# Substitutions in a minibinder against an Allokutzneria secreted protein

Target, a secreted protein from Allokutzneria or possibly one domain of it: MRKQATVLGLAAVIAGATFLAPGTALASTQNCQTHSNGKVCAHKTGNNIEITYSKTGGGEVWVKLGYRQGTAYKFDNTYMPVRSGQSRTVKLPFSAVRNTCVQGAVLPEGSAVANALKSKSFACS

Starting binder, 90 residues long: MSEKLYKKMIDELIDFFDKNIKDKKIAKKVKKSLKKLAKSDYEKSKGFSDDRLFQLLVDIVKDSGFDLSKHARPMYKIFRKYVEKDKKLQ

This is the structural model for those sequences.
Amino acid sequence: MRKQATVLGLAAVIAGATFLAPGTALASTQNCQTHSNGKVCAHKTGNNIEITYSKTGGGEVWVKLGYRQGTAYKFDNTYMPVRSGQSRTVKLPFSAVRNTCVQGAVLPEGSAVANALKSKSFACS
Amino acid sequence: MSEKLYKKMIDELIDFFDKNIKDKKIAKKVKKSLKKLAKSDYEKSKGFSDDRLFQLLVDIVKDSGFDLSKHARPMYKIFRKYVEKDKKLQ
């Protein structure tokens, strides 16, 4: 038996790359913002936030994916390569703060944090 | 990627992490997880794009507890070597 243990672990670990939570697909079409070389999307899933960068132009770049909550940024600790036609996704622990906007953020290596590429804001109320 | 190249790539990644992970418990977890991927999960990943496959490899290593902040580039170099070998065989 096991319902959410679809999860029964293995699925969760491998599915981290293979199967996303059901709501992920819907949220990935929300909170997206297109930039000149790619699109940044973000959505909440339980106690996490998932951030996706889908690169559509330009040469290979190394990026950290993260989020901004209010004025504070939090990024994954690993720069990842992304080429045009590819996507990168990270899931980070996330706790909502009432009346505090959230945005996904993509930080190219060598860029100032304030210049991170951002998704549309959400969770503002 | 052909099964032969896939398994060779995994073996090289295991060797890389055996040399670079100081915490032996974490190194053992990484090795075990990568061996499982090579042995039982090849068919599940066979159709993955290059970016999805690399993401899977990274996720496995991070879920085992290793901080990849300084090792993602050499890991990616190994991965790309086998991607390019696979393309030349096609």
């Amino acid at each position: 038996m096991r319902k959410q243990a679809t999860v029964l672990g293995l699925a969760a670990v491998i599915a981290g790359a293979t199967f996303l939570a059901p709501g992920t697909a819907l949220a990935s079409t929300q909170n997206c913002q297109t930039h000149s070389n790619g699109k940044v999307c973000a959505h909440k899933t339980g106690n996490n936030i998932e951030i996706t960068y889908s690169k559509t132009g330009g040469g290979e770049v190394w990026v950290k994916l993260g989020y901004r909550q209010g004025t504070a940024y939090k990024f994954d600790n690993t720069y990842m390569p992304v080429r045009s036609g590819q996507s990168r996704t990270v899931k980070l622990p996330f706790s909502a703060v009432r009346n505090t906007c959230v945005q996904g953020a993509v930080l190219p290596e060598g860029s100032a944090v304030a210049n991170a590429l951002k998704s549309k804001s959400f969770a503002c109320s | 990627m052909s099964e032969k190249l896939y398994k060779k790539m995994i073996d090289e990644l295991i060797d890389f992490f055996d040399k670079n992970i100081k915490d032996k418990k974490i190194a053992k977890k990484v090795k075990k997880s990568l061996k499982k991927l090579a042995k039982s999960d090849y068919e599940k990943s066979k159709g993955f794009s290059d970016d999805r496959l690399f993401q899977l490899l990274v996720d496995i290593v991070k879920d085992s507890g290793f901080d990849l902040s300084k090792h993602a580039r050499p890991m990616y170099k190994i991965f790309r070597k086998y991607v390019e070998k696979d393309k030349k065989l096609q």

The target site combines strand residues W62, M80, P81 and G85 through T89 with loop residues E60, D76 through Y79, R83 and E109. The binder faces it mainly with helices 4 and 5 and neighboring loops.

All structures and effects of sequence changes are inferred by computation, not measured. Each mutant is made from and compared with the reference, the best design so far.

## I60L and A72I

Suppose the binder carries I60L and A72I. Does it become a poorer binder?

Result: No, it is predicted to be a better one. In helix 5, binder A72 only grazes target W62, T78 and Y79, whereas I72 packs against W62 and T78. The larger hydrophobic side chain plausibly fills that space better, though I60L, which makes no stable target contact, may also contribute. This mutant becomes the reference.

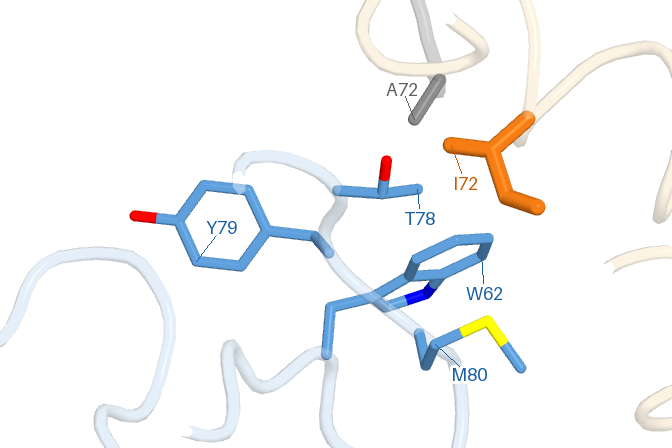
A72I beside target W62, T78, Y79 and M80, with the old side chain gray, the new one orange and target residues blue. Dashes in these pictures mark polar contacts in a single prediction; the text counts only contacts that most of the models share.

## F48L and D50E

Are F48L and D50E good or bad for binding?

Result: Good, by prediction. Binder loop position 48 has no lasting target contact before or after, and the longer E50 just brushes target R83 and Q86. The pose shifts, but these contacts do little to explain the gain. Both substitutions carry forward.

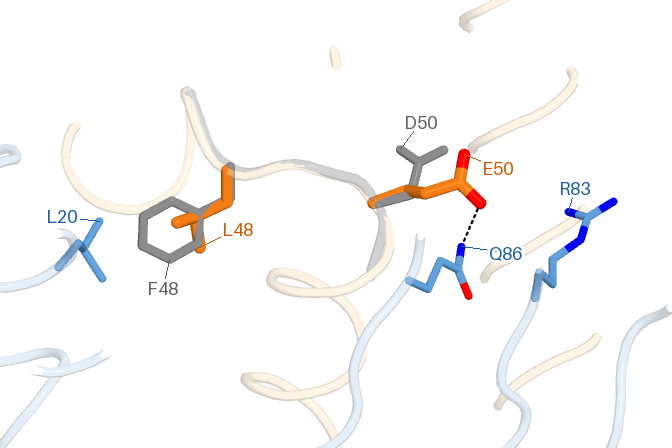
F48L and D50E with target L20, R83 and Q86, the old binder overlaid on the new pose.

## Q55F and R73I

What is the verdict on Q55F with R73I: tighter, looser or the same binding?

Result: Much looser in the prediction, which finds no reliable pose. In the reference, binder Q55 hydrogen-bonds to the backbone of target T89, while binder R73 lies against target W62 and forms a salt bridge with E109. Neither hydrophobic replacement can supply those polar interactions, a likely cause. The reference stays.

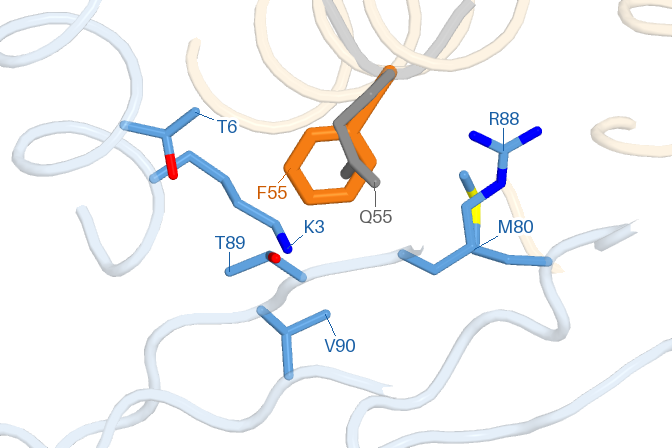
Q55F near target M80, R88 and T89, with the mutant overlaid on the reference pose.

## D59E and D67K

Do D59E and D67K make the binder–target association less stable?

Result: Yes, it is predicted to be far less stable. Binder D59 loses its salt bridge with target K3 despite keeping its charge, and K67 lacks the hydrogen bond from binder D67 to target N77. Contacts gained elsewhere in the shifted pose apparently do not compensate. Neither substitution is kept.

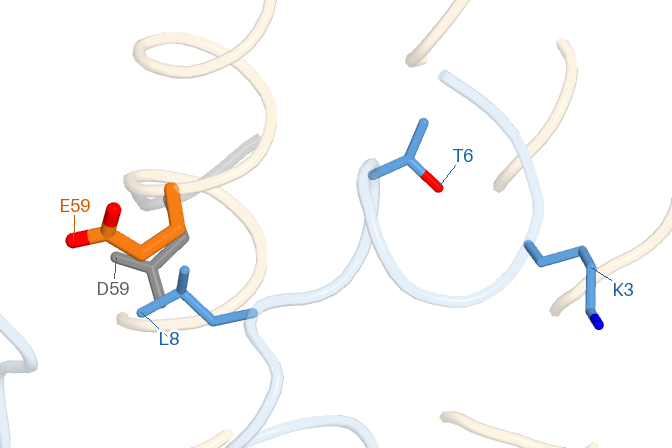
D59E with target K3, T6 and L8.

## L48Y and D67P

Suppose L48Y and D67P are present. Is this a poorer binder?

Result: Yes, a much poorer one in the model. Binder position 48 still has no stable target contact. Proline at 67 cannot hydrogen-bond to target N77 and may constrain its loop, and binder Q55 also loses its bond to target T89. The reference stands.

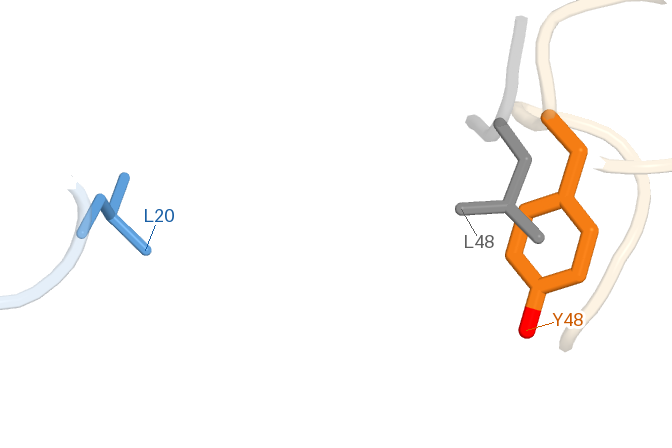
L48Y with target L20.

## D51H and D59Q

Is the pairing of D51H and D59Q good or bad for binding?

Result: Very bad, as predicted. Binder H51 still rests on target Q86 and keeps its backbone hydrogen bond to R88, but loses the aspartate's bond to the S87 backbone. Neutral Q59 gives up the salt bridge with target K3, and binder D67 lets go of target N77. The mutant is set aside.

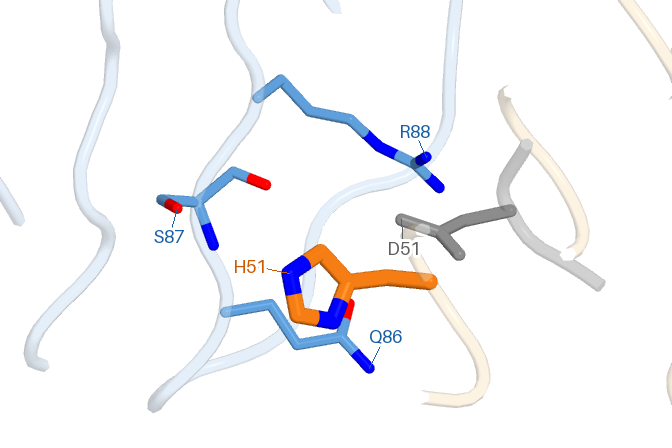
D51H beside target Q86, S87 and R88.

## D51H and K62Q

Do D51H and K62Q give tighter, looser or unchanged binding?

Result: Far looser predicted binding. Binder H51 retains only its packing on target Q86. Binder Q62 trades a salt bridge with target D76 for a hydrogen bond to T78, and the bonds to target T89 and N77 disappear. The histidine ring may fit this strand poorly, though it is never tested alone. The reference is unchanged.

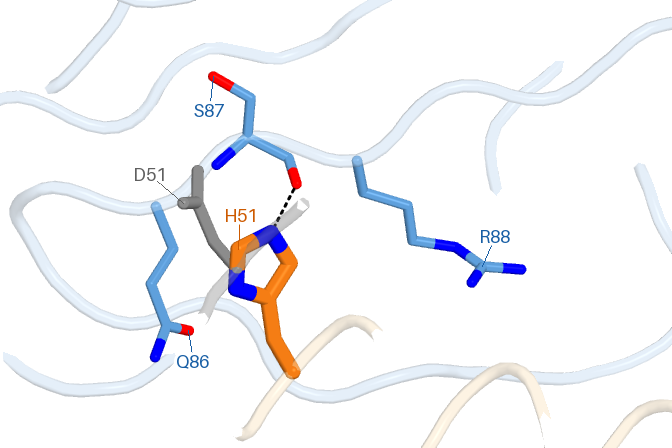
D51H with target strand residues Q86, S87 and R88.

## R52Y, V58I, D59L and Y76M

Do R52Y, V58I, D59L and Y76M destabilize the association?

Result: Yes, the modelled association is much less stable. Binder M76 still covers target W62 and P81 but lacks the hydroxyl to bond with E60, and L59 cannot pair with target K3. Binder I58 keeps its contact with target M80, while Y52 makes no stable contact. Binder D51 loses its hydrogen bonds to the target strand, and new salt bridges to target R88 and E60 seem not to make up the losses. Nothing carries forward.

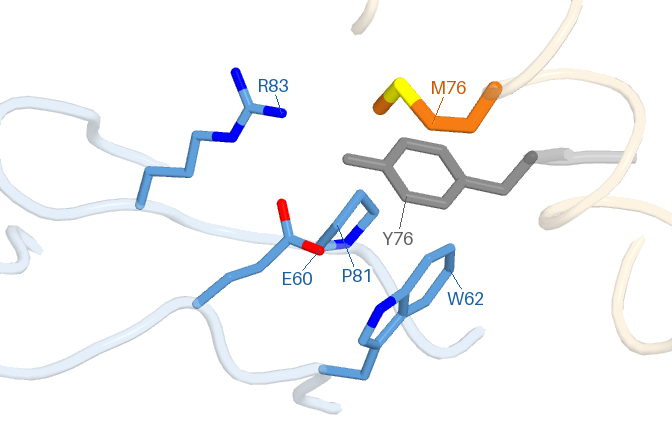
Y76M among target E60, W62, P81 and R83.

## S69H and Y76N

With S69H and Y76N in place, is the binder poorer?

Result: No, it is predicted to be about as good as before. Binder H69 sits against target N77, as the serine does. The smaller N76 keeps target W62 but loses E60 and P81, and binder F54 and V58 leave target M80. A new salt bridge from binder D51 to target R88 may offset this, but either way the tyrosine's bond to E60 looks dispensable here. The reference is retained.

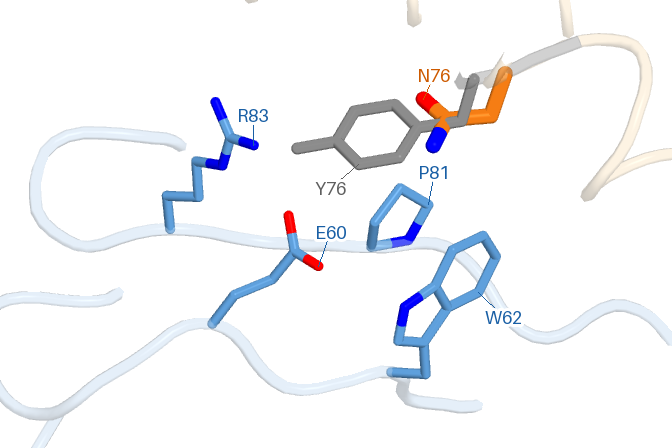
Y76N with target E60, W62, P81 and R83.

## Q55E, D67N, R73M and R80E

Are Q55E, D67N, R73M and R80E together good or bad for binding?

Result: Very bad in the prediction. Binder E55 keeps the bond to target T89, and E80 turns a like-charge encounter with target R83 into a salt bridge. However, binder N67 loses target N77, and M73 lies on target W62 with no charge to offer E109. Those losses and the shifted pose may outweigh the new pairing. All four are dropped.

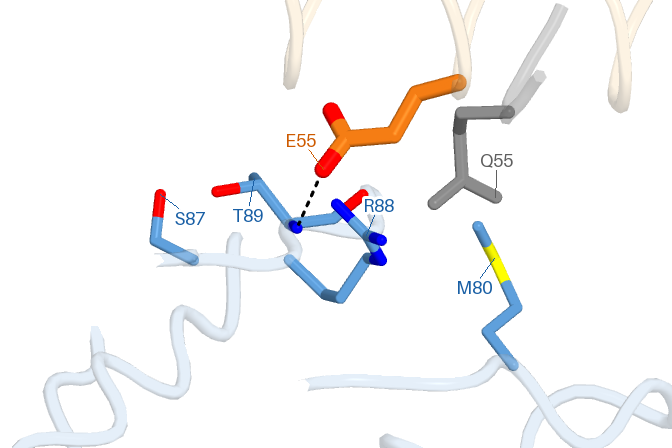
Q55E near target M80, S87, R88 and T89.

## D41K, D51N, R52H and K62R

What is the verdict on D41K, D51N, R52H and K62R: tighter, looser or the same?

Result: Tighter, by prediction. Binder N51, whose amide can both donate and accept, hydrogen-bonds to target Q86 in place of the S87 backbone and keeps its backbone bond to R88. Binder R62 preserves the salt bridge with target D76, and binder Y76 gains a bond to target R83. Binder K41 and H52 make no lasting target contact. No single substitution can take the credit, and all four enter the reference.

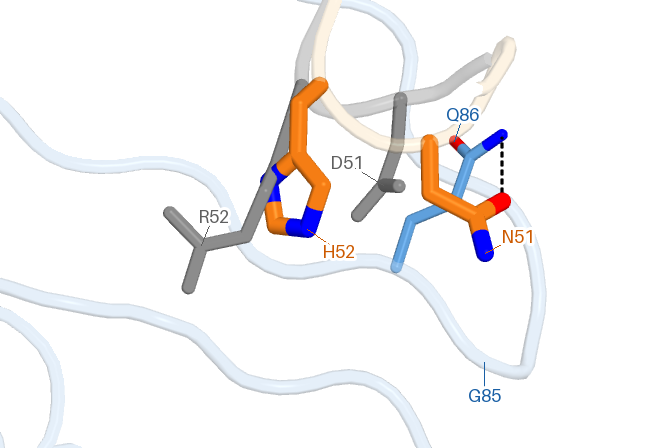
D51N and R52H with target G85 and Q86, the old binder overlaid on the new pose.

## V58I and R62K

Do V58I and R62K make the association less stable?

Result: No, predicted stability is about the same. Binder I58 still packs against target M80, and K62 still pairs with target D76. Binder I72 gains contact with M80 as F54 loses it. Both positions seem to tolerate a similar side chain, and the reference stays.

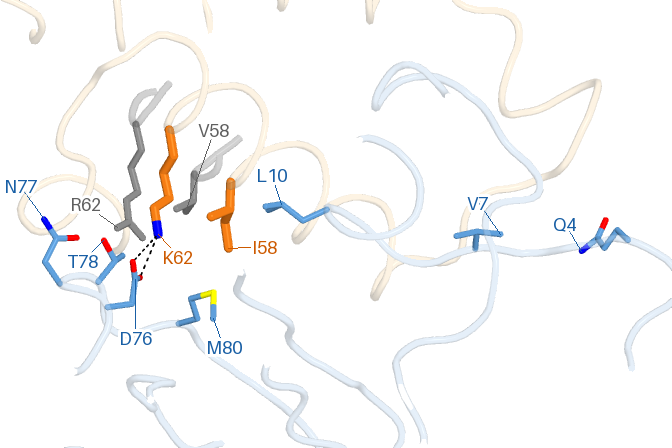
R62K and V58I with target residues including D76, N77, T78 and M80.

## E50T and R80I

Suppose the binder has E50T and R80I. Does it bind more poorly?

Result: Yes, it is expected to. Binder T50 loses a faint contact with target Q86, and I80 only skims target R83. Removing the like charge beside R83 might seem helpful, so the contacts leave this decline unexplained. Neither substitution is kept.

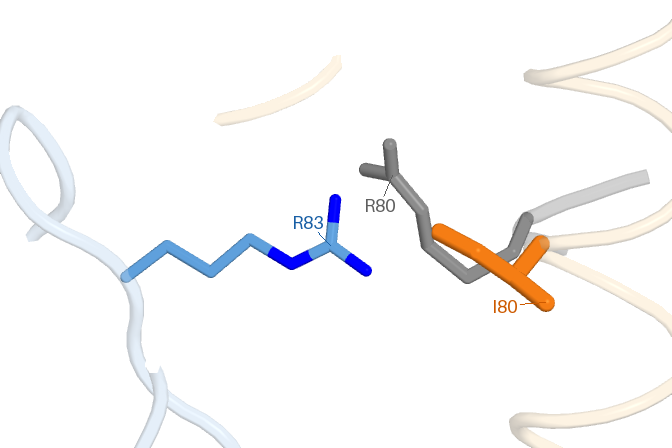
R80I beside target R83.

## D59G and L60V

Are D59G and L60V good or bad for binding?

Result: Bad, according to the prediction. Neither binder position has a stable target contact in this reference. Glycine and valine both favor helices less than the residues they replace, so helix 4 may suffer. The shifted pose adds contacts with target F19, L20 and P22 without a net gain. The reference stands.

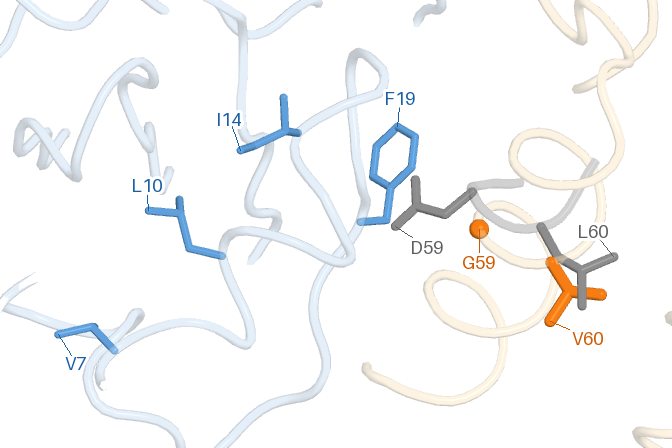
D59G and L60V with target V7, L10, I14 and F19.

## E50A, F54I, R62N and I72Y

Is binding tighter, looser or the same with E50A, F54I, R62N and I72Y?

Result: Predicted binding is far looser, with no dependable pose. In the reference, binder F54 packs against target M80 and P81, I72 against W62 and T78, and R62 pairs with D76, while E50 only grazes Q86. Reshaping two hydrophobic contacts and removing a salt bridge together may be too disruptive. The mutant is set aside.

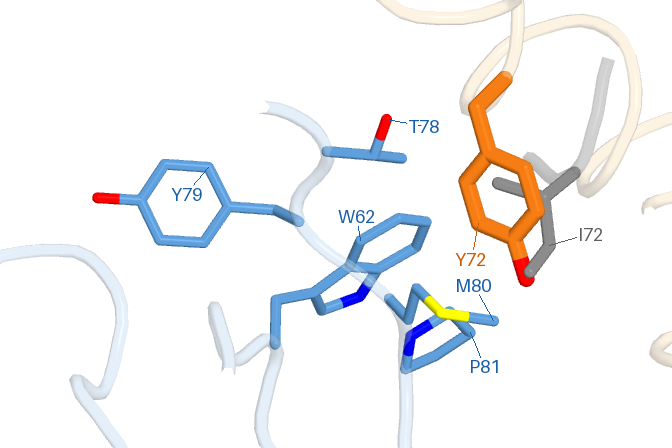
I72Y among target W62, T78, Y79, M80 and P81.

## N51D and D63E

Do N51D and D63E leave the association less stable?

Result: Yes, in the model it is less stable. Binder D51 regains the bond to the target S87 backbone but loses the one to Q86, and binder Q55 releases target T89. Binder E63 only brushes target I14. This suggests a preference for asparagine at 51, though D63E may share responsibility. The reference is unchanged.

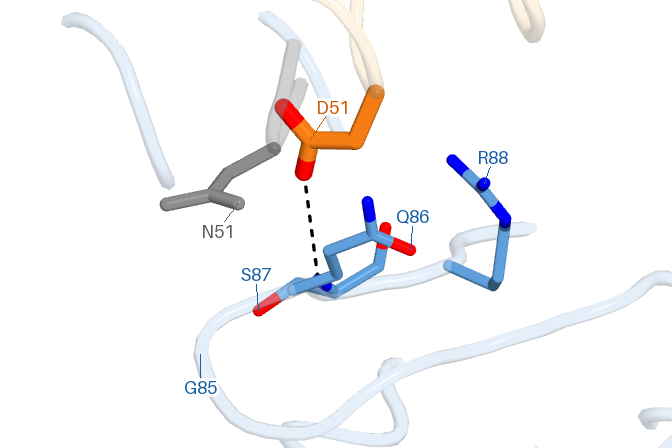
N51D beside target G85, Q86, S87 and R88.

## N51D, L60I, R62K and I72S

Suppose N51D, L60I, R62K and I72S are combined. Is the binder poorer?

Result: Yes, it is predicted to be much poorer. Binder D51 again lacks the hydrogen bond to target Q86, K62 keeps target D76, and I60 has no stable contact. Small, polar S72 bonds to the backbone of target Y79 but gives up the packing on W62 and T78, plausibly a costly exchange. Binder Y76 also loses its bond to target R83. The reference stays.

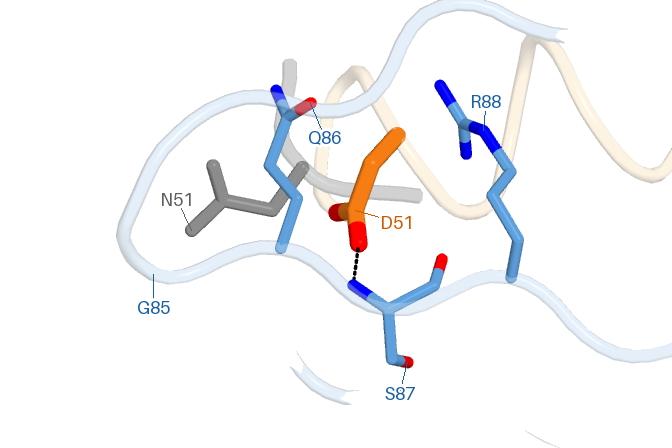
N51D with target strand residues G85 through R88.

## What the predictions favor

The best design carries D41K, F48L, D50E, D51N, R52H, I60L, K62R and A72I. It is predicted to bind far better than the start, with a confidently modelled interface.

Final binder: MSEKLYKKMIDELIDFFDKNIKDKKIAKKVKKSLKKLAKSKYEKSKGLSENHLFQLLVDLVRDSGFDLSKHIRPMYKIFRKYVEKDKKLQ

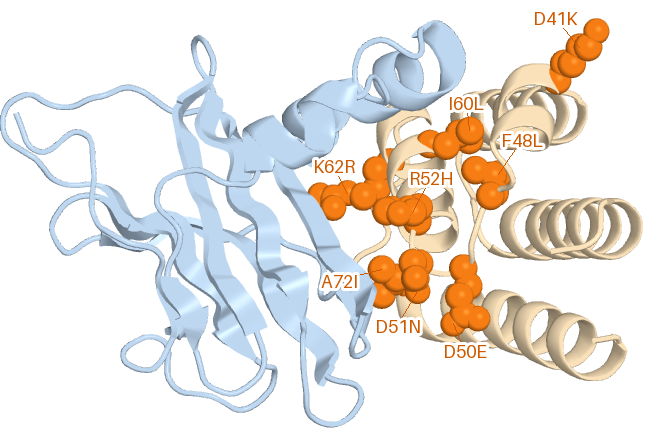
The final complex, with the target pale blue, the binder pale orange and side chains that differ from the start as orange spheres.

The predictions favor hydrophobic cover for target W62, T78, M80 and P81, supplied by binder F54, an aliphatic residue at 58 and isoleucine at 72. Binder Y76 adds packing and hydrogen bonds, although asparagine is tolerated there alongside S69H.

Around that core, they favor specific polar partners: binder N51 for target Q86 and R88, Q55 for the T89 backbone, D67 for N77, arginine or lysine at 62 for D76, and R73 for W62 and E109. Every mutant seen to lose the hydrogen bond to target N77 is predicted to bind far worse.

They disfavor histidine at binder 51, uncharged residues at 62 and 73, serine or tyrosine at 72, and replacing D59 or D67. Nor do the mutants that remove binder R80 fare better, despite its like charge beside target R83. Since all substitutions are tested in groups, each single-position preference remains an inference.